The target is a bacterial DUF2087 domain-containing protein: MPQLNLDDIPVAEQESILRAFFKEGPDGPLQSYPAQDKKKFVVLVQIAKMFELGTTYKALDVNLKIKSRFEDVATLRRDLIEFGLFERTPDGKEYRRLI

The starting binder is an antibody Fv, numbered sequentially along each chain: VH: EVQLQQSGPELVKPGASVKVSCKASGYTFTDHNMYWVKQSHGKSLEWIGYIAPKKGVVSYNQKFKGKATLTVDKSSSTAFMHLNSLTSEDSAVYYCARHYFLDPTVISYWGQGTSVTVSS VL: DIVLTQSPASLAVSLGQRATISCKASQSLLSKDNNQLNWYQQKPGQPPKLLIYAASKLASAIPARFSGSGSGTDFTLNIHPVQEEDAATYYCQQSYQVPYTFGGGTKLEIK

Predicted structure:
Amino acid sequence: MPQLNLDDIPVAEQESILRAFFKEGPDGPLQSYPAQDKKKFVVLVQIAKMFELGTTYKALDVNLKIKSRFEDVATLRRDLIEFGLFERTPDGKEYRRLI
Amino acid sequence: EVQLQQSGPELVKPGASVKVSCKASGYTFTDHNMYWVKQSHGKSLEWIGYIAPKKGVVSYNQKFKGKATLTVDKSSSTAFMHLNSLTSEDSAVYYCARHYFLDPTVISYWGQGTSVTVSS
Amino acid sequence: DIVLTQSPASLAVSLGQRATISCKASQSLLSKDNNQLNWYQQKPGQPPKLLIYAASKLASAIPARFSGSGSGTDFTLNIHPVQEEDAATYYCQQSYQVPYTFGGGTKLEIK
């Protein structure tokens, strides 16, 4: 299976993606959500930075933080898990940022 | 119940490669990351990294970058670790593992371990 | 990387007495109100078994004679009263940040 690893994406390419999707800067709103998985991954890494490493969040808190950046909370929350940036308990109540 | 069944022991020559398998059951394979841990004989444990099965995203401990490659086969609910260019330093028991049901930061479900022995 | 230093490397304890194992982290493991420090027991030929998570929370089906304490950088595993089946190697492990790291282990023997 093909792998997706942030370290394999050149920094210049990462920056280009972030400029395209965060037009008001990396801490501002996500303008639109990319279609390609590589671009999603770079965008999601940026979104994850608003969460502290080592902290466990309840689902509601995750939703509220994501809502400040993008309207489609469910898609980003699901993708944070599917792209391995977060881990969650099987009941879906607690989330932890991994990277 | 969560179960992780690993492939059997490997005895290999230096410079060879090995592929360790870890078959998961008792949960939805793509819902949780699979973690890998190395334990050299009589020594402590070293975290290798993990793979997110749904999208194939990997995260490696820098110490193991270039040495280990993590993959999955979603249709068989099986995770794999490929170790290349083996030396005696790679001789160890390798575990696959999954996080605890009460805390997503805590590894608790372990495979039985796969012994890899690199002999000259 | 976060370094975890365990002490002692080994100890021998009489049945029914207290075993105390120390783990010291090179940086704080405290995230908000949770200390991201776990304890494992390992017997020969077996994978590690989770005893304590979040510094002081007892894992499912673990006897209450095991307890964890500490915060920040200094953590302790206590076993009281020590029983025959407690002969094993004990590891602390941090889950504060990747790469997760383990202490060097403490071997407990029963006198």

The site spans helices, strands and loops. Heavy-chain CDR-H2 lies against the target's N-terminal segment and its Phe41 and Phe83, while CDR-H3 covers target Glu87 to Pro90 and Arg96. The light chain reaches target Gly54, Thr55, Arg96 and Ile99. All structures and binding effects are computed; none is measured. Each mutant is built on and compared with the incumbent, the best design so far.

## Mutant 1

Heavy-chain Val57 to Phe accompanies heavy-chain Asp103 to Glu. Val57 packs against target Leu4, Phe41 and Phe83; Asp103 grazes target Thr89. Together, the changes decrease predicted affinity. Both replacements keep their partners, but heavy-chain Gly56 loses its backbone hydrogen bond to target Leu4, and contacts with target Asn5 and Asp7 diminish. The larger ring may displace CDR-H2.

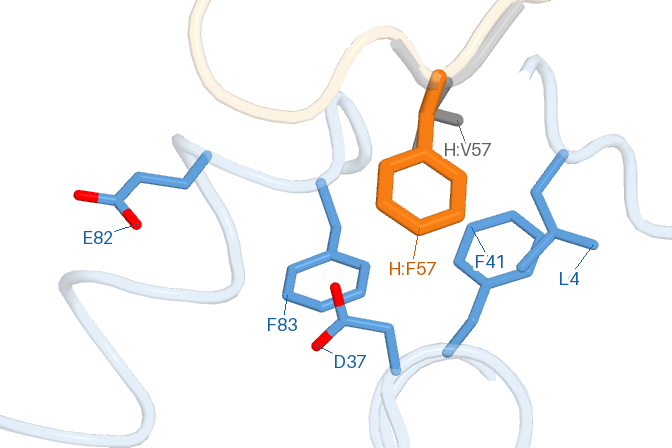
Heavy-chain Val57 to Phe near target Leu4, Phe41 and Phe83, with the old side chain gray, the new orange and the target blue. In every panel, a dashed line is a polar contact in that particular model; a bond that most other predictions lack is treated as absent in the text.

## Mutant 2

The mutations are heavy-chain Asn33 to Arg and Val58 to Leu. Asn33 hydrogen-bonds to target Glu87; Val58 rests on target Gln3 and Asn5 and pairs with the Leu4 backbone. Predicted affinity worsens sharply. No reliable pose emerges, and either larger side chain could be crowding the interface.

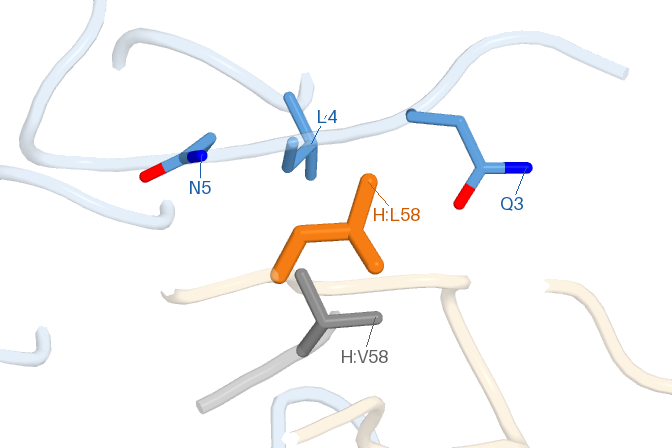
Heavy-chain Val58 to Leu beside target Gln3, Leu4 and Asn5.

## Mutant 3

Heavy-chain Asn33 to Asp and Val57 to Leu alter the partners of target Glu87 and of the Leu4, Phe41 and Phe83 patch, respectively. With both applied, modelled binding weakens greatly. The binder cannot be placed confidently. Asp33 might repel target Glu87, or Leu57 might fit the patch poorly.

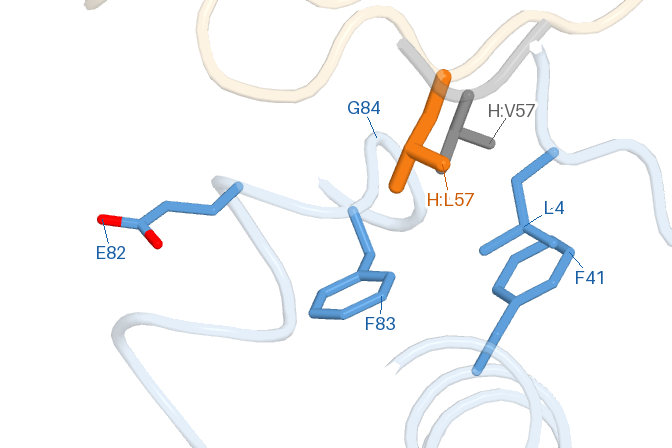
Heavy-chain Val57 to Leu, overlaid on the earlier pose, near target Leu4, Phe41 and Phe83.

## Mutant 4

Heavy-chain Thr105 to Trp replaces a residue that packs against and hydrogen-bonds to target Arg96. Introduced alone, it impairs predicted binding. The indole touches target Glu87, Tyr95 and Arg96 but forms no hydrogen bond, suggesting that broader packing does not compensate for losing a small polar partner.

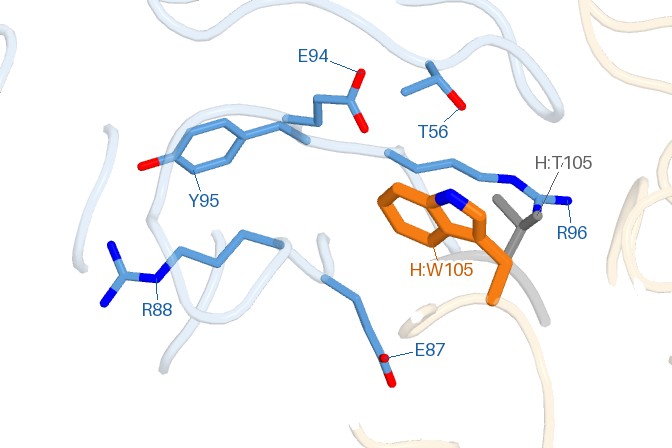
Heavy-chain Thr105 to Trp near target Glu87, Tyr95 and Arg96.

## Mutant 5

Heavy-chain Pro104 to Arg joins light-chain Ser31 to Ala. Pro104 lies on target Glu87, Arg88, Thr89 and Arg96; Ser31 hydrogen-bonds to target Gly54 and Thr55. This mutant is predicted to bind more tightly and becomes the incumbent. Arg104 contacts target Glu94, including through a backbone hydrogen bond, while Ala31 retains only packing on target Gly54. Heavy-chain Leu102 and Asp103 newly reach target Glu94 and Thr56, respectively. Removing proline may let CDR-H3 resettle, although neither mutation is tested alone.

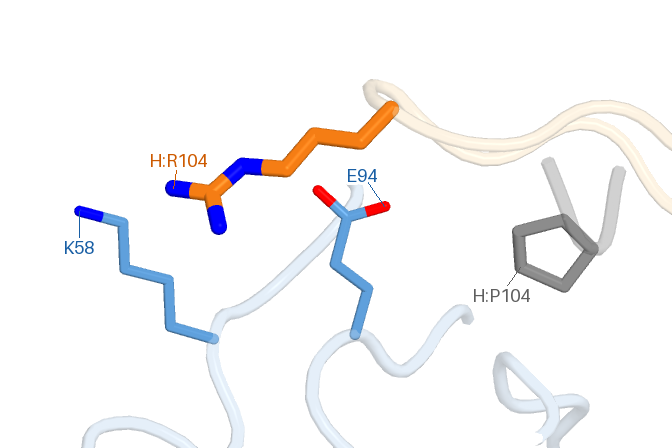
Heavy-chain Pro104 to Arg near target Lys58 and Glu94, with the old binder overlaid on the new pose.

## Mutant 6

Heavy-chain Arg104 to Asn is paired with light-chain Tyr96 to Leu. Arg104 engages target Glu94, while Tyr96 now only skims target Leu53, Gly54 and Arg96. With these mutations the complex is expected to be more stable, and both carry forward. Asn104 hardly reaches target Glu94 and Leu96 remains peripheral, so the contacts do not explain the gain.

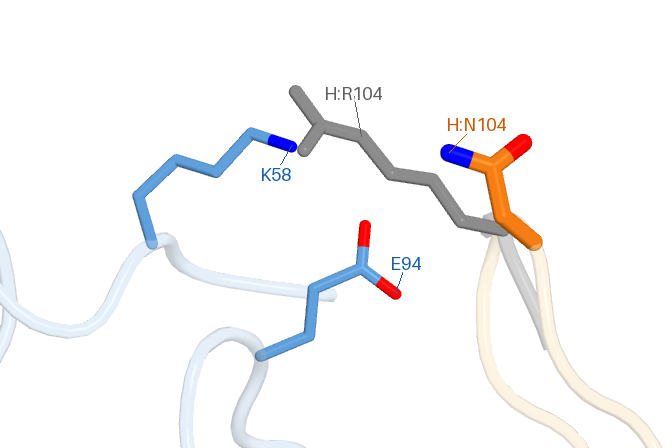
Heavy-chain Arg104 to Asn near target Lys58 and Glu94.

## Mutant 7

Heavy-chain Ala52 to Leu accompanies light-chain Ser95 to Gly. Ala52 brushes target Glu82, Phe83 and Gly84; the Ser95 backbone hydrogen-bonds to target Arg96. The changes greatly decrease computed affinity, leaving no dependable pose. Leucine may lack room, or glycine may loosen CDR-L3.

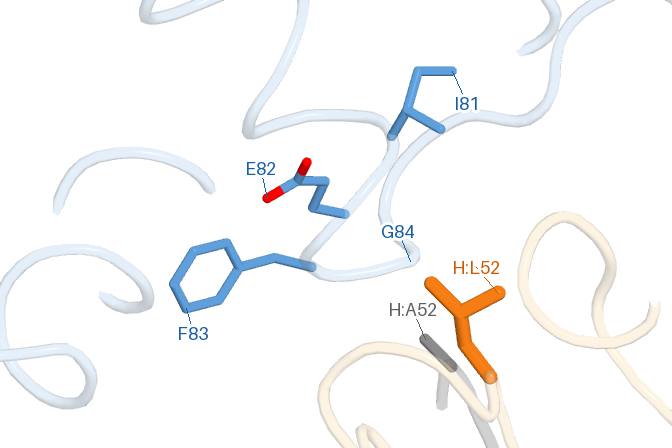
Heavy-chain Ala52 to Leu beside target Glu82, Phe83 and Gly84.

## Mutant 8

The mutations are heavy-chain Leu102 to Thr and light-chain Tyr100 to Arg. Leu102 packs against target Arg88, Thr89 and Arg96; Tyr100 grazes target Arg96 and Leu98. Predicted affinity is roughly maintained, and the incumbent stays. Thr102 touches target Thr56 and hydrogen-bonds to target Glu94, while Arg100 brings positive charge near target Arg96. These effects may cancel.

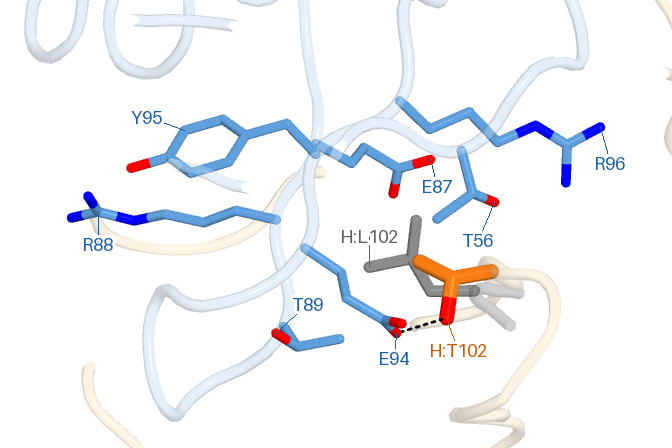
Heavy-chain Leu102 to Thr near target Thr56, Glu94 and Arg96.

## Mutant 9

Heavy-chain Gly56 to Asn adds a side chain where the only contact is a backbone hydrogen bond with target Leu4. With this mutation, binding is predicted to strengthen, making a new incumbent. Asn56 keeps that bond, packs against target Met1 and Gln3, and hydrogen-bonds to Gln3 and the Met1 backbone. Securing the N-terminus with an amide apparently outweighs the lost salt bridge between heavy-chain Lys55 and target Asp37.

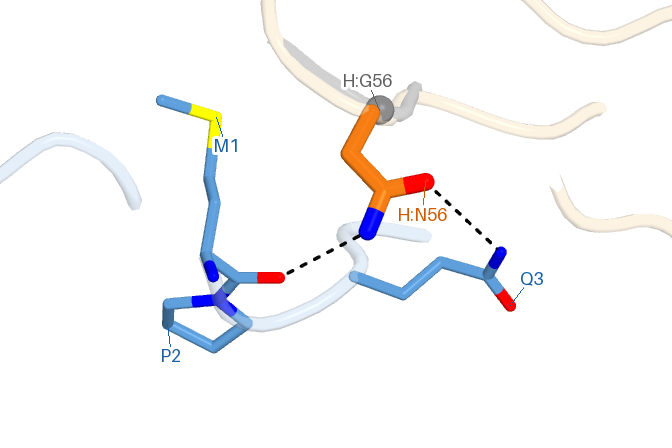
Heavy-chain Gly56 to Asn beside target Met1, Pro2 and Gln3.

## Mutant 10

Heavy-chain His99 to Ile joins heavy-chain Asp103 to Met. His99 now only brushes target Glu87, and Asp103 sits near the like-charged target Glu94. The pair has little effect on modelled binding and is not retained. Ile99 stays marginal, while Met103 packs against target Thr56 and hydrogen-bonds to it through the backbone. Relieving the apparent repulsion brings no net benefit in this combination.

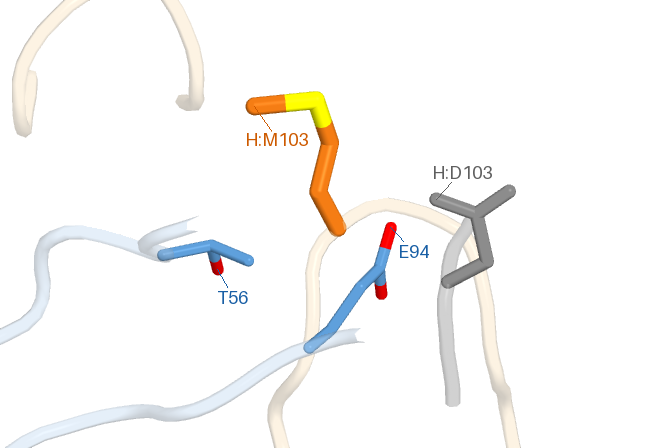
Heavy-chain Asp103 to Met near target Thr56 and Glu94, with the old binder overlaid on the new pose.

## Mutant 11

Light-chain Leu96 to Phe changes a residue skimming target Leu53, Gly54 and Arg96. Predicted binding is on par with the incumbent, which stands. Phenylalanine makes equally faint contact, probably because this side chain lies at the interface's edge.

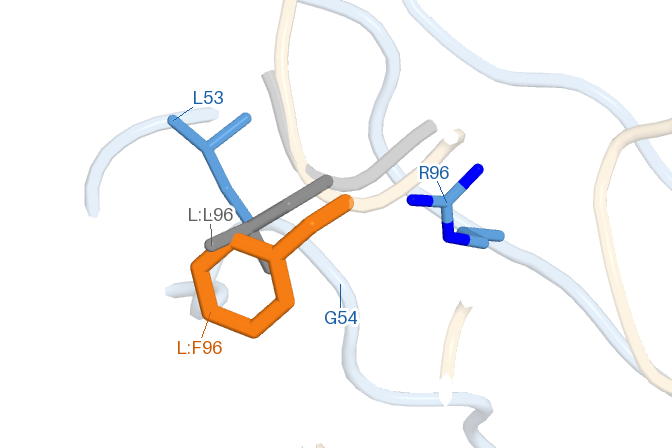
Light-chain Leu96 to Phe near target Leu53, Gly54 and Arg96.

## Mutant 12

Heavy-chain Asn56 to Gly accompanies heavy-chain Asp103 to Leu. Asn56 holds target Met1, Gln3 and Leu4; Asp103 lies near target Glu94. With both mutations, the complex is expected to be much less stable. Gly56 keeps only the backbone bond to target Leu4, and Leu103 scarcely reaches target Thr56. The loss agrees with mutant 9, though leucine may add to it.

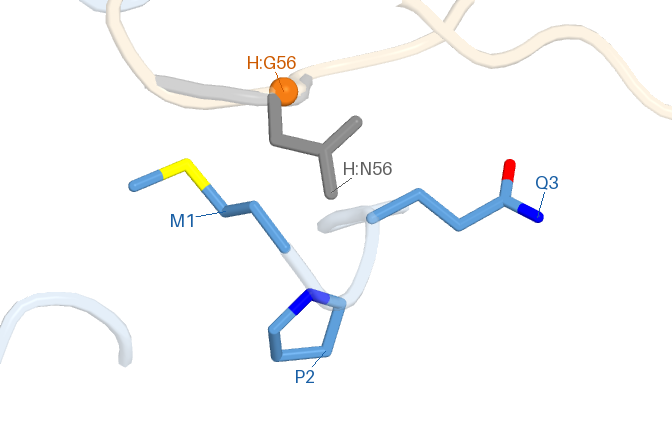
Heavy-chain Asn56 to Gly beside target Met1, Pro2 and Gln3.

## Mutant 13

Heavy-chain Tyr50 to Phe and heavy-chain Tyr100 to Phe each remove a hydroxyl. Tyr50 hydrogen-bonds to the target Gly84 backbone; Tyr100 rests on target Pro90. The changes leave predicted affinity essentially unaltered and are not kept. Phe50 packs against target Ile99, perhaps offsetting the lost bond, while Phe100 makes no consistent contact.

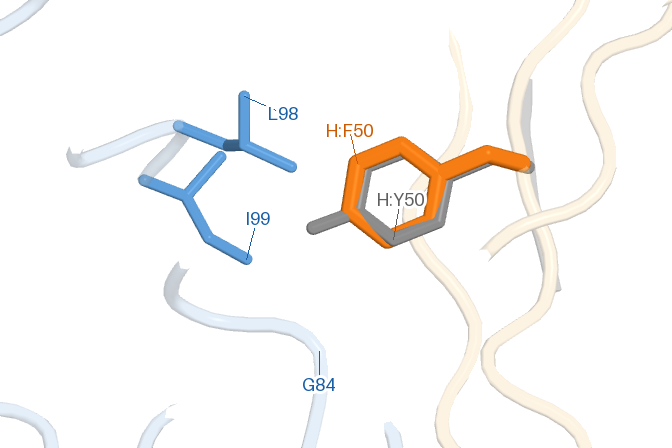
Heavy-chain Tyr50 to Phe near target Gly84, Leu98 and Ile99.

## Mutant 14

The mutations are heavy-chain Tyr35 to His and Ser59 to Asp, at residues that graze target Leu98 and Ile99, respectively. Computed affinity worsens markedly, and the pose becomes uncertain. Such faint contacts explain little, though polar or charged groups may suit this hydrophobic target surface poorly.

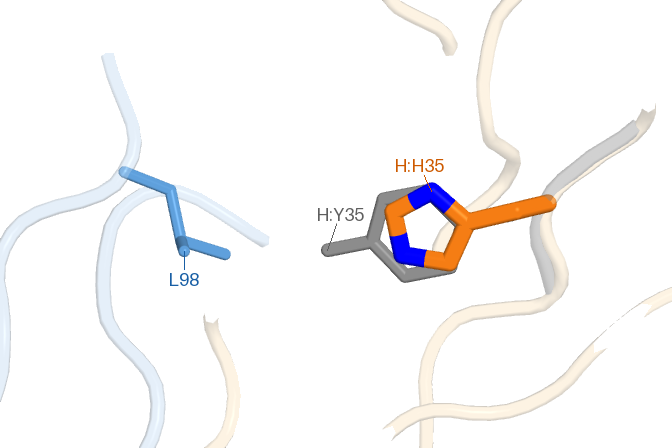
Heavy-chain Tyr35 to His, overlaid on the earlier pose, near target Leu98.

## Mutant 15

Heavy-chain Tyr100 to Val and Phe101 to Val remove rings that lie on target Pro90 and on target Glu87 and Arg96, respectively. With both applied, predicted binding weakens substantially. Val100 has no stable partner, and Val101 contacts target Glu87, Arg88 and Thr89. Losing the ring against target Arg96 may be costly, despite new polar contacts elsewhere.

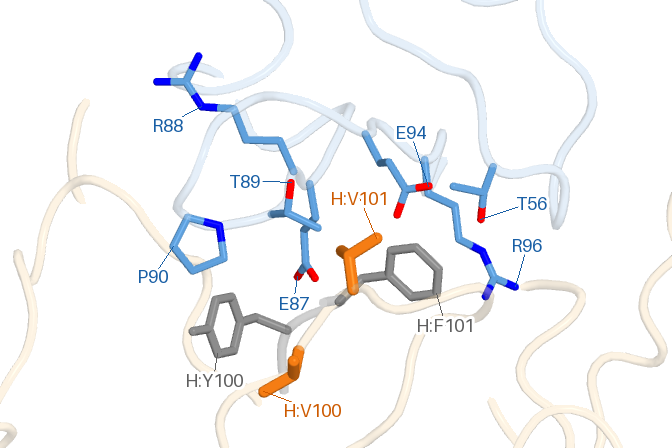
Heavy-chain Tyr100 to Val and Phe101 to Val near target Glu87, Pro90 and Arg96.

## Mutant 16

Heavy-chain Tyr100 to Gly removes the side chain resting on target Pro90. Introduced alone, it has no appreciable effect on predicted binding, and the incumbent remains. Gly100 makes no lasting contact, but heavy-chain Phe101 takes over target Pro90. The tyrosine thus seems dispensable, pointing to Phe101 to Val as the likelier liability in mutant 15.

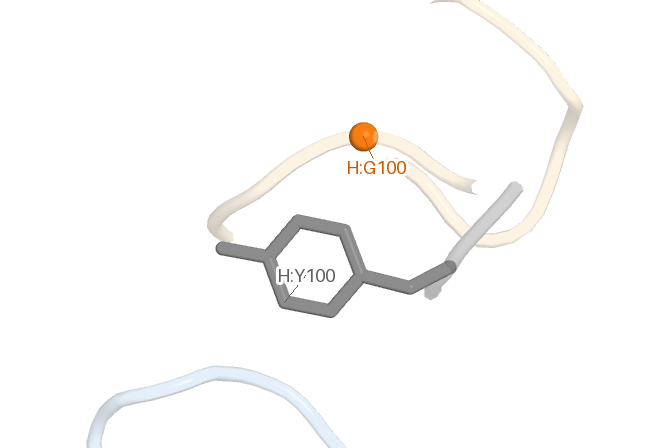
Heavy-chain Tyr100 to Gly, with the old binder overlaid on the new pose and no target residue close enough to draw.

## Mutant 17

Heavy-chain Phe101 to Glu joins light-chain Gln97 to Leu. Phe101 packs against target Glu87 and Arg96; Gln97 brushes target Leu53. The mutant is predicted to bind far more loosely than the incumbent and finds no convincing pose. Replacing the ring with an acid beside target Glu87 is a plausible cause, though Leu97 may contribute.

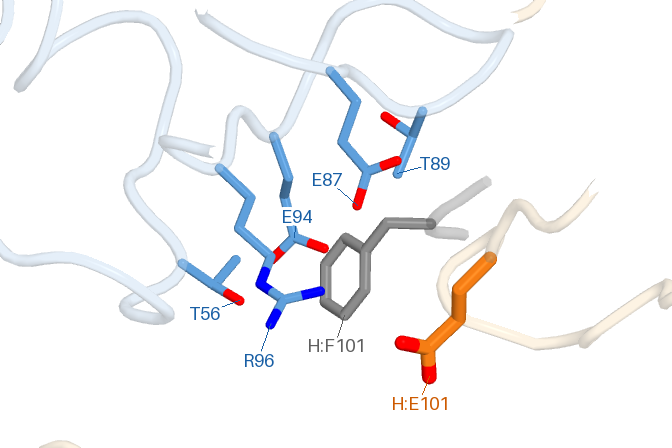
Heavy-chain Phe101 to Glu, overlaid on the earlier pose, near target Glu87 and Arg96.

## Mutant 18

Heavy-chain Lys54 to His accompanies heavy-chain Val58 to Ser. Lys54 touches target Glu82; Val58 packs against target Gln3 and Asn5. With these mutations, the complex is expected to be less stable. His54 hydrogen-bonds to target Glu82, and Ser58 makes backbone bonds to target Leu4 and Asn5. However, valine's packing and the bond from heavy-chain Asn56 to target Gln3 disappear, possibly loosening the N-terminus.

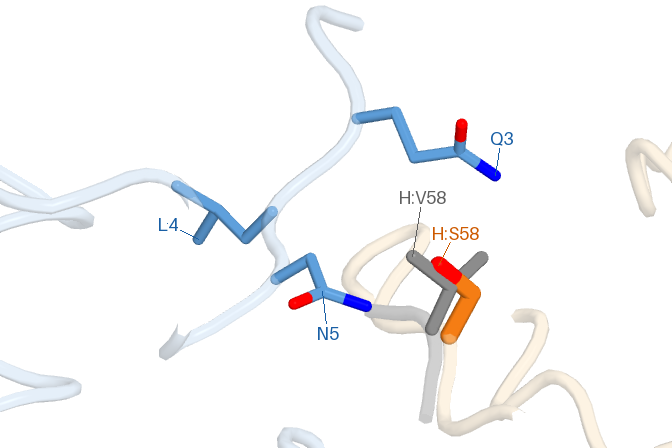
Heavy-chain Val58 to Ser beside target Gln3, Leu4 and Asn5.

## Final design

The best design is mutant 9: VH: EVQLQQSGPELVKPGASVKVSCKASGYTFTDHNMYWVKQSHGKSLEWIGYIAPKKNVVSYNQKFKGKATLTVDKSSSTAFMHLNSLTSEDSAVYYCARHYFLDNTVISYWGQGTSVTVSS VL: DIVLTQSPASLAVSLGQRATISCKASQSLLAKDNNQLNWYQQKPGQPPKLLIYAASKLASAIPARFSGSGSGTDFTLNIHPVQEEDAATYYCQQSLQVPYTFGGGTKLEIK

It carries heavy-chain Gly56 to Asn and Pro104 to Asn, with light-chain Ser31 to Ala and Tyr96 to Leu. Its modelled interface is confident, and it is predicted to bind far better than the starting Fv.

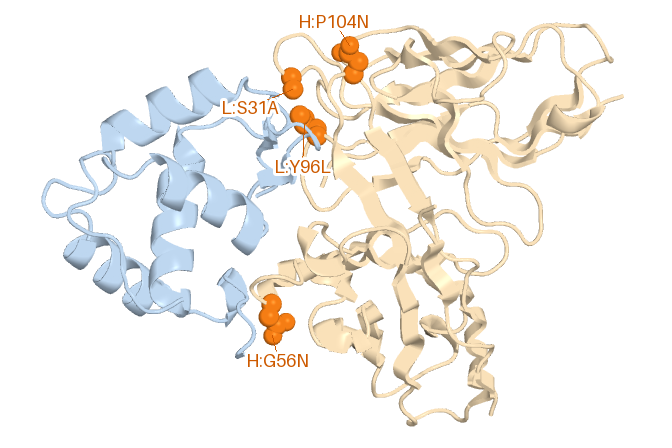
The final complex, with the target pale blue, the binder pale orange and side chains differing from the start as orange spheres.

The predictions favor a CDR-H2 that holds the target's N-terminus, with an amide at heavy-chain 56 for target Met1 and Gln3 and backbone pairing with target Leu4. Compact valines appear to suit heavy-chain 57, against target Leu4, Phe41 and Phe83, and heavy-chain 58, against target Gln3 and Asn5. Around target Glu87 and Arg96, they favor an aromatic ring at heavy-chain 101, threonine over tryptophan at heavy-chain 105, and an intact backbone bond from light-chain Ser95. Heavy-chain 100 and light-chain 96 tolerate variation.

The predictions disfavor extra bulk at heavy-chain 52, 57 and 58, and acids at heavy-chain 33, 59 and 101. These cautions, like the support for the valines, Phe101 and Ser95, rest on paired mutations and are less certain than the isolated results at heavy-chain 56 and 105.